The target is a bacterial protein of the SMI1/KNR4 family, or possibly one domain of it.

Target sequence: MIQQKITEIAEILGWSVDFSEPQNGKTDVNFAKYTSYGQDFNFSVELEDDDMEAFIDNIHEYYENFDVDEEAYIWIGSDGHGKNGAPYHIADIVKDMEEAEVMMADLYEAFRQYYSQLELQAV

The starting design is a 64-residue minibinder: NEELSEEEMEEALERLVAEAEKIAAKGPYDEDEVEAFLQRILKDIPNGEQAAKLIRKVLKVIEQ

Here is the predicted structure of the unmutated complex.
Amino acid sequence: MIQQKITEIAEILGWSVDFSEPQNGKTDVNFAKYTSYGQDFNFSVELEDDDMEAFIDNIHEYYENFDVDEEAYIWIGSDGHGKNGAPYHIADIVKDMEEAEVMMADLYEAFRQYYSQLELQAV
Amino acid sequence: NEELSEEEMEEALERLVAEAEKIAAKGPYDEDEVEAFLQRILKDIPNGEQAAKLIRKVLKVIEQ
């Protein structure tokens, strides 16, 4: 089942995955992972039926449009706290946002490699 | 949020990097001093995205 495989791949990299109820063959896939300084980072992309190629393209598009400067500024303005209640300094926020970009790139690459292997299989 | 020109951004970065180098030269990283410095950048730079960009650049100096 494609949803189980998506979850298995993401969990190896430390992400949690949640799937919405399908509507017209479209499901929202939410990925969540804590950053090093404790932010609960998450994002969602659409899965239409079993179209893995389009799904992987949606992940790629999301992280390509992720602007670390804008995201860091948004998070600086929020009332948050760091890991175990520690102060969430500006330096920590910046590092978490830079990490979030890397985490998404790693997730994309894992899915891309999986799909590439499917295409090479003879059967 | 009033944007700085490219020239104004370069001038701001030059001054802030010089200040960041002084912080780095003092020895062990002082989290309170660094936070106060970064908060001042947020206060002094009207456009938040530009402020964040300057903050990211000066943090590389402080942490190197």
């Amino acid at each position: 089942m494609i949803q189980q495989k998506i979850t298995e791949i993401a969990e190896i990299l430390g992400w949690s995955v949640d799937f919405s109820e399908p509507q017209n063959g479209k499901t929202d896939v939410n990925f969540a992972k804590y950053t090093s300084y404790g932010q609960d980072f998450n994002f969602s992309v659409e899965l239409e039926d079993d179209d893995m190629e389009a799904f992987i393209d949606n992940i790629h598009e999301y992280y390509e449009n992720f602007d670390v400067d804008e995201e860091a500024y948004i998070w600086i303005g929020s009332d948050g706290h760091g890991k175990n209640g520690a102060p969430y300094h500006i330096a920590d926020i910046v590092k978490d946002m830079e990490e979030a970009e890397v985490m998404m790139a790693d997730l994309y690459e894992a899915f891309r490699q999986y799909y590439s292997q499917l295409e090479l299989q003879a059967v | 949020n009033e944007e700085l020109s490219e020239e104004e951004m370069e001038e701001a970065l030059e001054r802030l990097v010089a200040e960041a180098e002084k912080i780095a030269a003092k020895g062990p990283y002082d989290e309170d001093e660094v936070e106060a410095f970064l908060q001042r950048i947020l206060k002094d730079i009207p456009n938040g995205e530009q402020a964040a960009k300057l903050i990211r650049k000066v943090l590389k100096v402080i942490e190197q």

The site spans two helical stretches of the target, V68 to Y73 and I90 to E98, along with the loop residues D67, I76, D79, G80, H81, Y88 and H89. The binder faces it with its second and third helices. Below, residues numbered up to 64 are the binder's, and those from 67 on are the target's.

Every structure and every change in binding here is computed, not measured. Each trial makes one mutation in the incumbent, the best design so far.

The first trial is E35K. Assuming the binder acquires it, the complex is predicted to be far less stable. E35, on helix 2, rests against the target's H89 and I90 and hydrogen bonds to the I90 backbone. With lysine, no reliable bound structure emerges, perhaps because its longer, positive side chain cannot make the same bond.

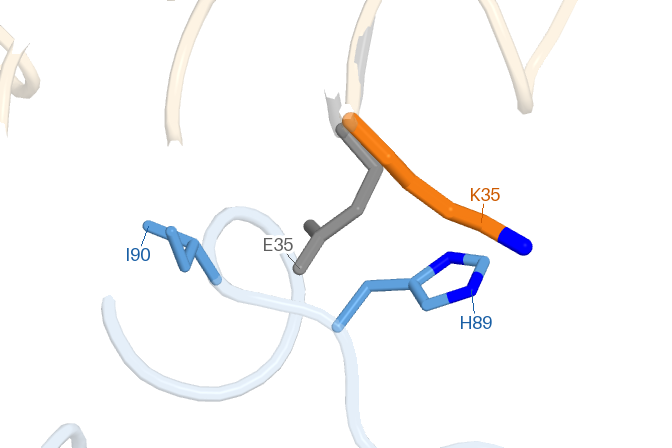
E35K laid onto the earlier design's pose near H89 and I90, with the old side chain gray, the new one orange and target residues blue. Only one of the repeated predictions is pictured each time, with dashes for its possible hydrogen bonds; the text goes by what most predictions agree on, which may be fewer bonds.

Next, the E31K variant versus the incumbent: they are predicted to bind about the same. E31, also on helix 2, only grazes H89. Lysine leans on H89 and forms a salt bridge with D92, but an exposed ion pair may gain little over contact with water. E31 stays.

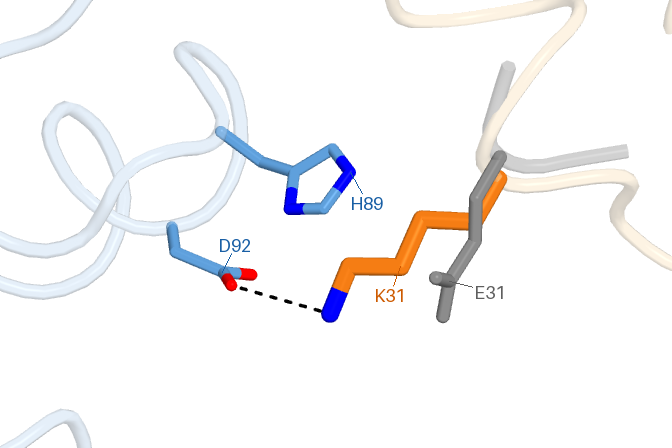
E31K with the target's H89 and D92.

If you make I55K, predicted binding drops steeply. I55, on helix 3, makes a nonpolar contact with the target's I90. The variant has no dependable docked position, plausibly because a charge is costly to bury there.

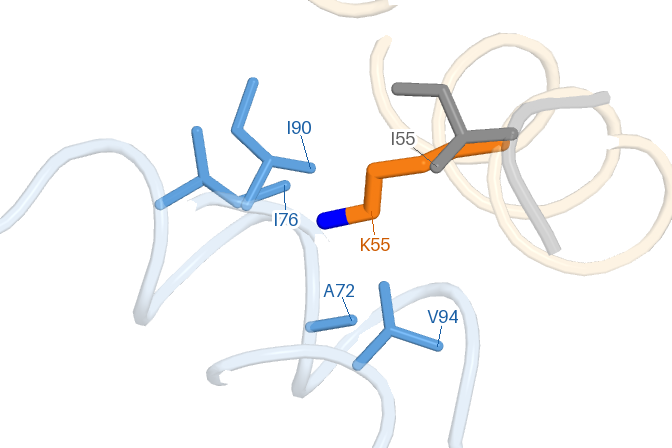
I55K laid onto the earlier design's pose, with A72, I76, I90 and V94.

Per the model, binding after K53P moves downward. K53 lies against D69, which proline hardly reaches. Contacts shift elsewhere too, with Q39 meeting G80 and H81 while E49 leaves E70. Proline lacks the backbone NH that a helix needs, so it may also distort helix 3.

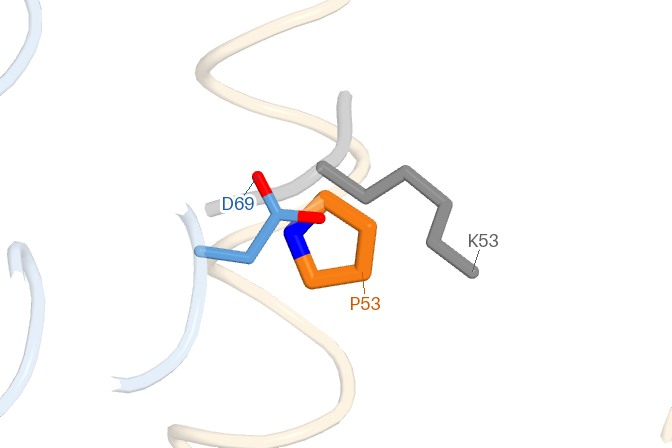
K53P with the target's D69.

With A52K, the complex is expected to be much less stable. The small A52 sits against D69 and Y73, and with lysine the model cannot place the binder with confidence. Acidic neighbors might seem inviting, but this spot probably cannot house a long, charged side chain.

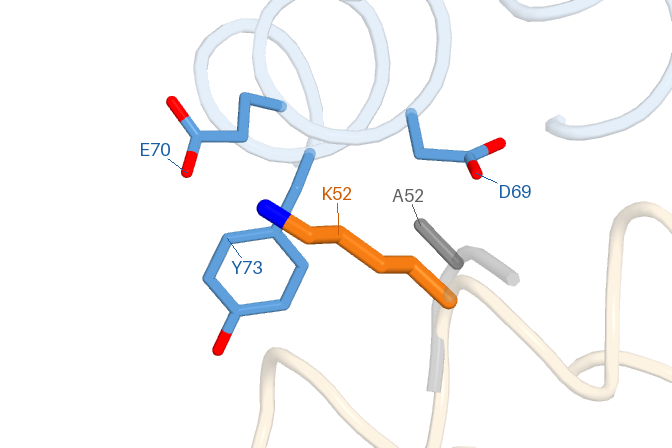
A52K with the target's D69, E70 and Y73.

Now L38I versus the incumbent: the variant is predicted to bind far more weakly. L38, on helix 2, nestles against I90 and A91, whereas the isoleucine variant finds no convincing pose. The two residues are equally large and similarly greasy, so shape is the likely issue: isoleucine branches closer to the backbone.

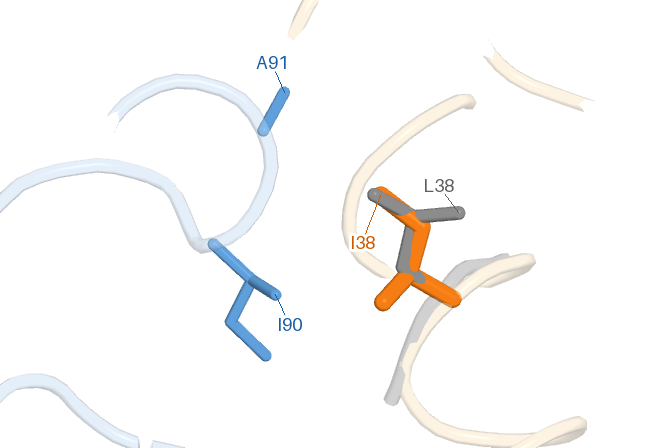
L38I with the target's I90 and A91.

Make E35Q, and predicted binding goes up. Glutamine keeps the contacts with H89 and I90 and the hydrogen bond to the I90 backbone, while adding a bond to the G80 backbone and contact with H81. Its amide can both donate and accept hydrogen bonds, which probably lets it span these two parts of the target. Nearby, Q39 trades I90 for G80 and the D79 backbone, and L42 reaches Y73, though I55 slips off I90. This variant becomes the incumbent.

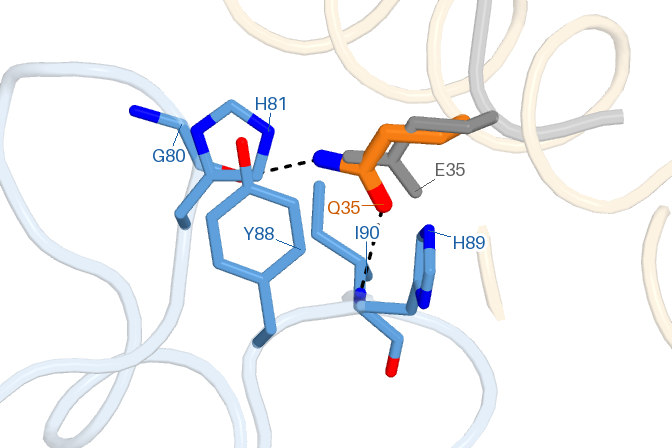
E35Q with the target's G80, H81, Y88, H89 and I90.

After E49R, modelled binding moves upward. E49, on helix 3, presses its negative charge close to the target's E70. Arginine lies along D67, D69 and E70 and forms salt bridges with D67 and D69, so repulsion apparently gives way to attraction. I55 also regains I90, while E31 leaves H89. The incumbent now carries E35Q and E49R.

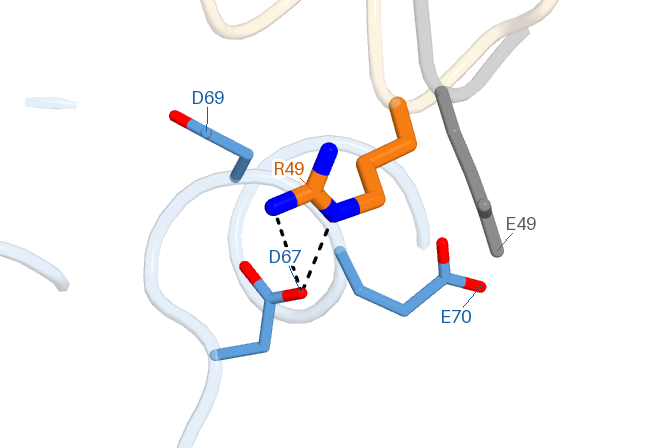
E49R with the target's D67, D69 and E70.

Assuming the binder acquires Q35S, the predicted complex is far less stable. Glutamine's bonds to the G80 and I90 backbones disappear, and serine keeps no lasting contact with the target. It is polar, but presumably too short to reach.

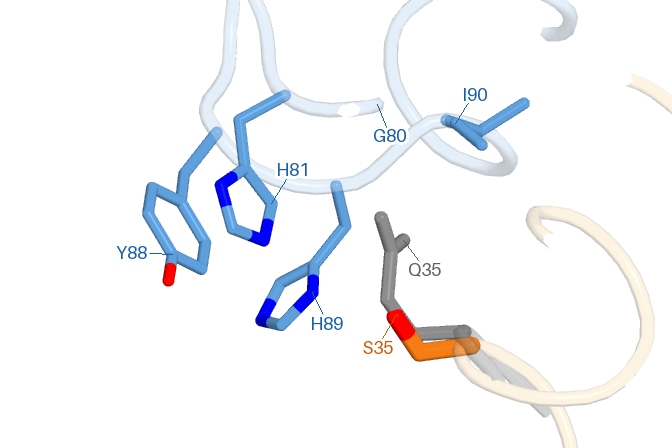
Q35S with the target's G80, H81, Y88, H89 and I90.

The R56D variant, set against the incumbent, is expected to bind much more weakly. R56, on helix 3, lies across V68, V94 and E98 and forms salt bridges with D69 and E98. Aspartate yields no trustworthy complex, likely because it gives up that reach and puts a negative charge between acids.

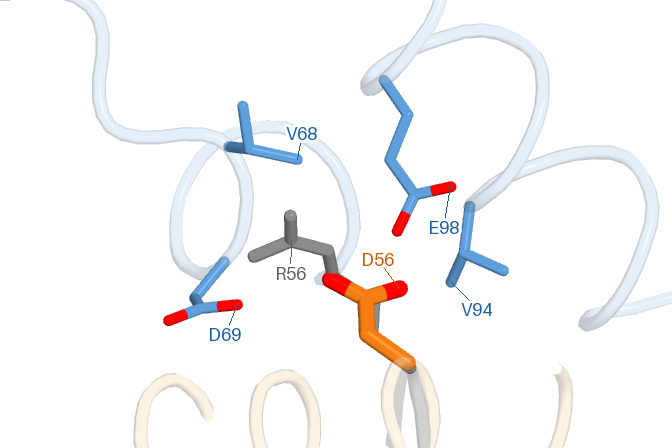
R56D laid onto the earlier design's pose, with V68, D69, V94 and E98.

If you make R56W, predicted binding goes down. Tryptophan touches D69 and hydrogen bonds to E98, but loses arginine's salt bridges and its contacts with V68 and V94. L42 also comes away from Y73 and I76, and R49 shifts from D67 toward E70 and Y73. A large, neutral ring seems only a partial substitute for a long, positive chain.

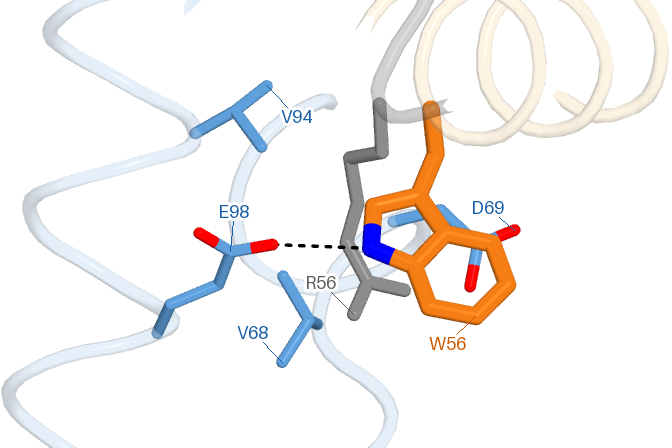
R56W with the target's V68, D69, V94 and E98.

Per the model, binding after Q35L moves sharply downward. Leucine is close to glutamine in size but has no polar tip to bond with the G80 and I90 backbones, and the binder's placement becomes uncertain. Filling the space appears not to be enough.

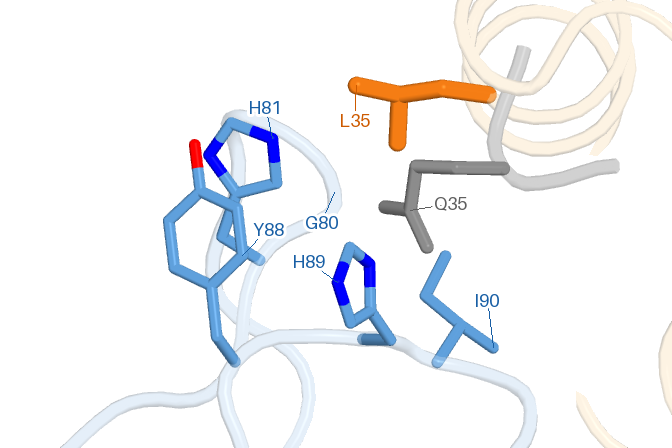
Q35L with the target's G80, H81, Y88, H89 and I90.

Given E63D, the complex should be about as stable as before, according to the prediction. E63, near the end of helix 3, forms a salt bridge with K95, and the shorter aspartate does too. Length seems to matter little, and E63 stays.

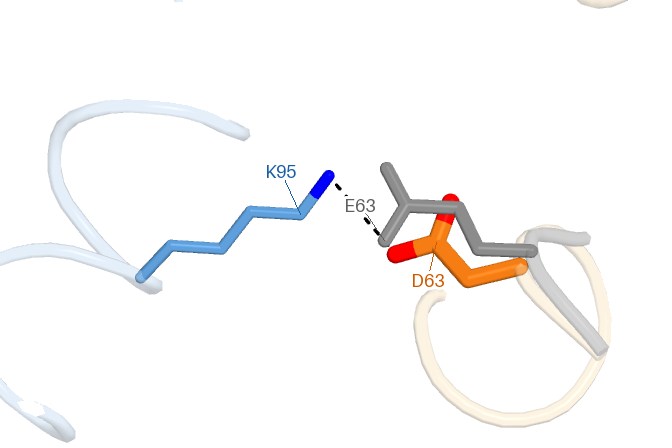
E63D with the target's K95.

Then E63L versus the incumbent: the variant is predicted to bind more weakly. Leucine gives up the salt bridge and merely brushes K95. Further along the helix, R49 loosens from D67 and D69, and I55 from I90. Together with the aspartate result, this suggests that the negative charge is what counts.

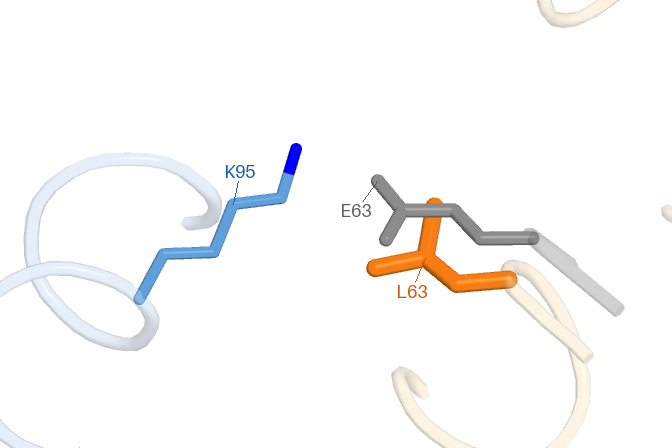
E63L with the target's K95.

Make Y29H, and predicted binding stays roughly put. Y29 sits in a binder loop and only skims A91, while histidine makes no consistent contact. There seems to be little to lose here, and the incumbent keeps its tyrosine.

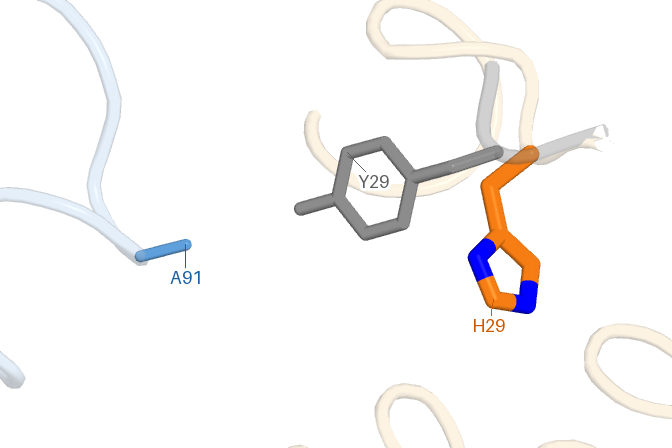
Y29H with the target's A91.

After A52V, computed binding moves upward. In the incumbent, A52 touches only D69, whereas valine touches both D69 and Y73. A modest nonpolar addition appears to fill space that lysine could not use. A52V joins the incumbent.

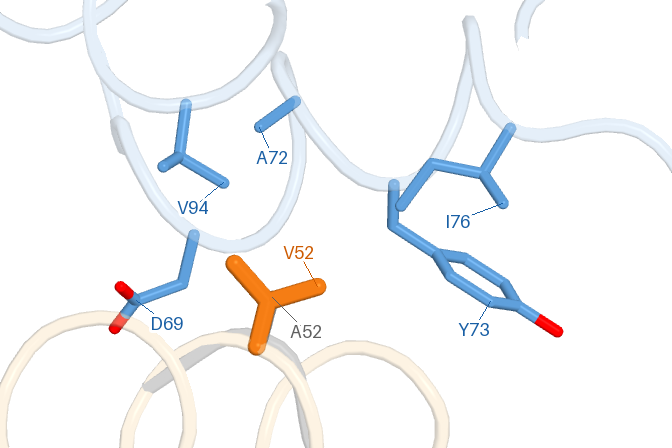
A52V with the target's D69, A72, Y73, I76 and V94.

Assuming the binder acquires Q35V, the complex is predicted to be much less stable. Valine loses the backbone bonds to G80 and I90 and scarcely meets H81 and H89. E31 picks up a hydrogen bond to H89, but L38 leaves A91 and L42 leaves I76. Valine probably lacks both the reach and the polarity this position needs.

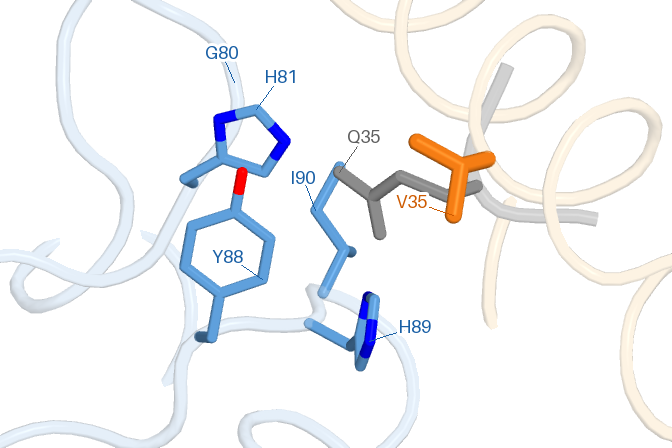
Q35V with the target's G80, H81, Y88, H89 and I90.

The best design overall carries E35Q, E49R and A52V. It is predicted to bind far better than the starting design, and its interface is modelled with confidence.

Final sequence: NEELSEEEMEEALERLVAEAEKIAAKGPYDEDEVQAFLQRILKDIPNGRQAVKLIRKVLKVIEQ

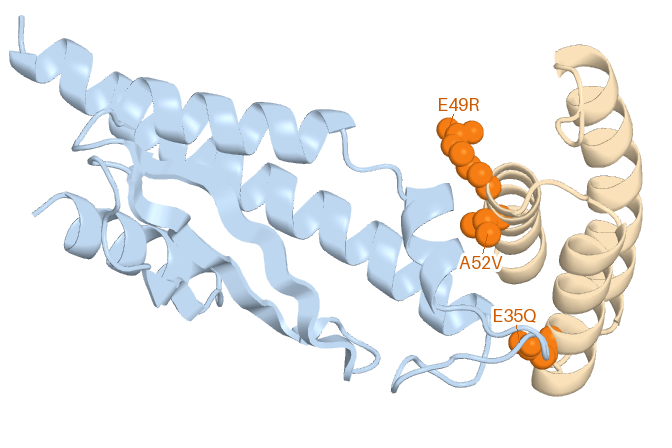
The whole final complex, with the target pale blue, the binder pale orange and the side chains that differ from the start as orange spheres.

The predictions favor a closely fitted nonpolar center, with binder residues L38, L42, I55 and L59 covering the target's I90 and its neighbors Y73, I76, A91 and V94. Keep leucine's shape at 38 and avoid lysine at 55; L42 and L59 were not varied. At 52, a compact nonpolar side chain suits the surface by Y73, with valine ahead of alanine and lysine far behind.

Beside that center, position 35 does best with glutamine, which has the length and the amide to bond with the G80 and I90 backbones. Glutamate is the runner-up, while lysine, serine, leucine and valine all carry large predicted losses. Q39 adds hydrogen bonds to D79 and H81.

Along helix 3, the predictions favor matching the target's charges. Arginines at 49 and 56, accompanied by K53 and K60, face the acidic D67, D69, E70 and E98, and either acid at 63 pairs with K95. Avoid an acid at 49 or 56, tryptophan at 56, proline at 53 and leucine at 63. At the fringe, the mutations tried at 29 and 31 make little predicted difference.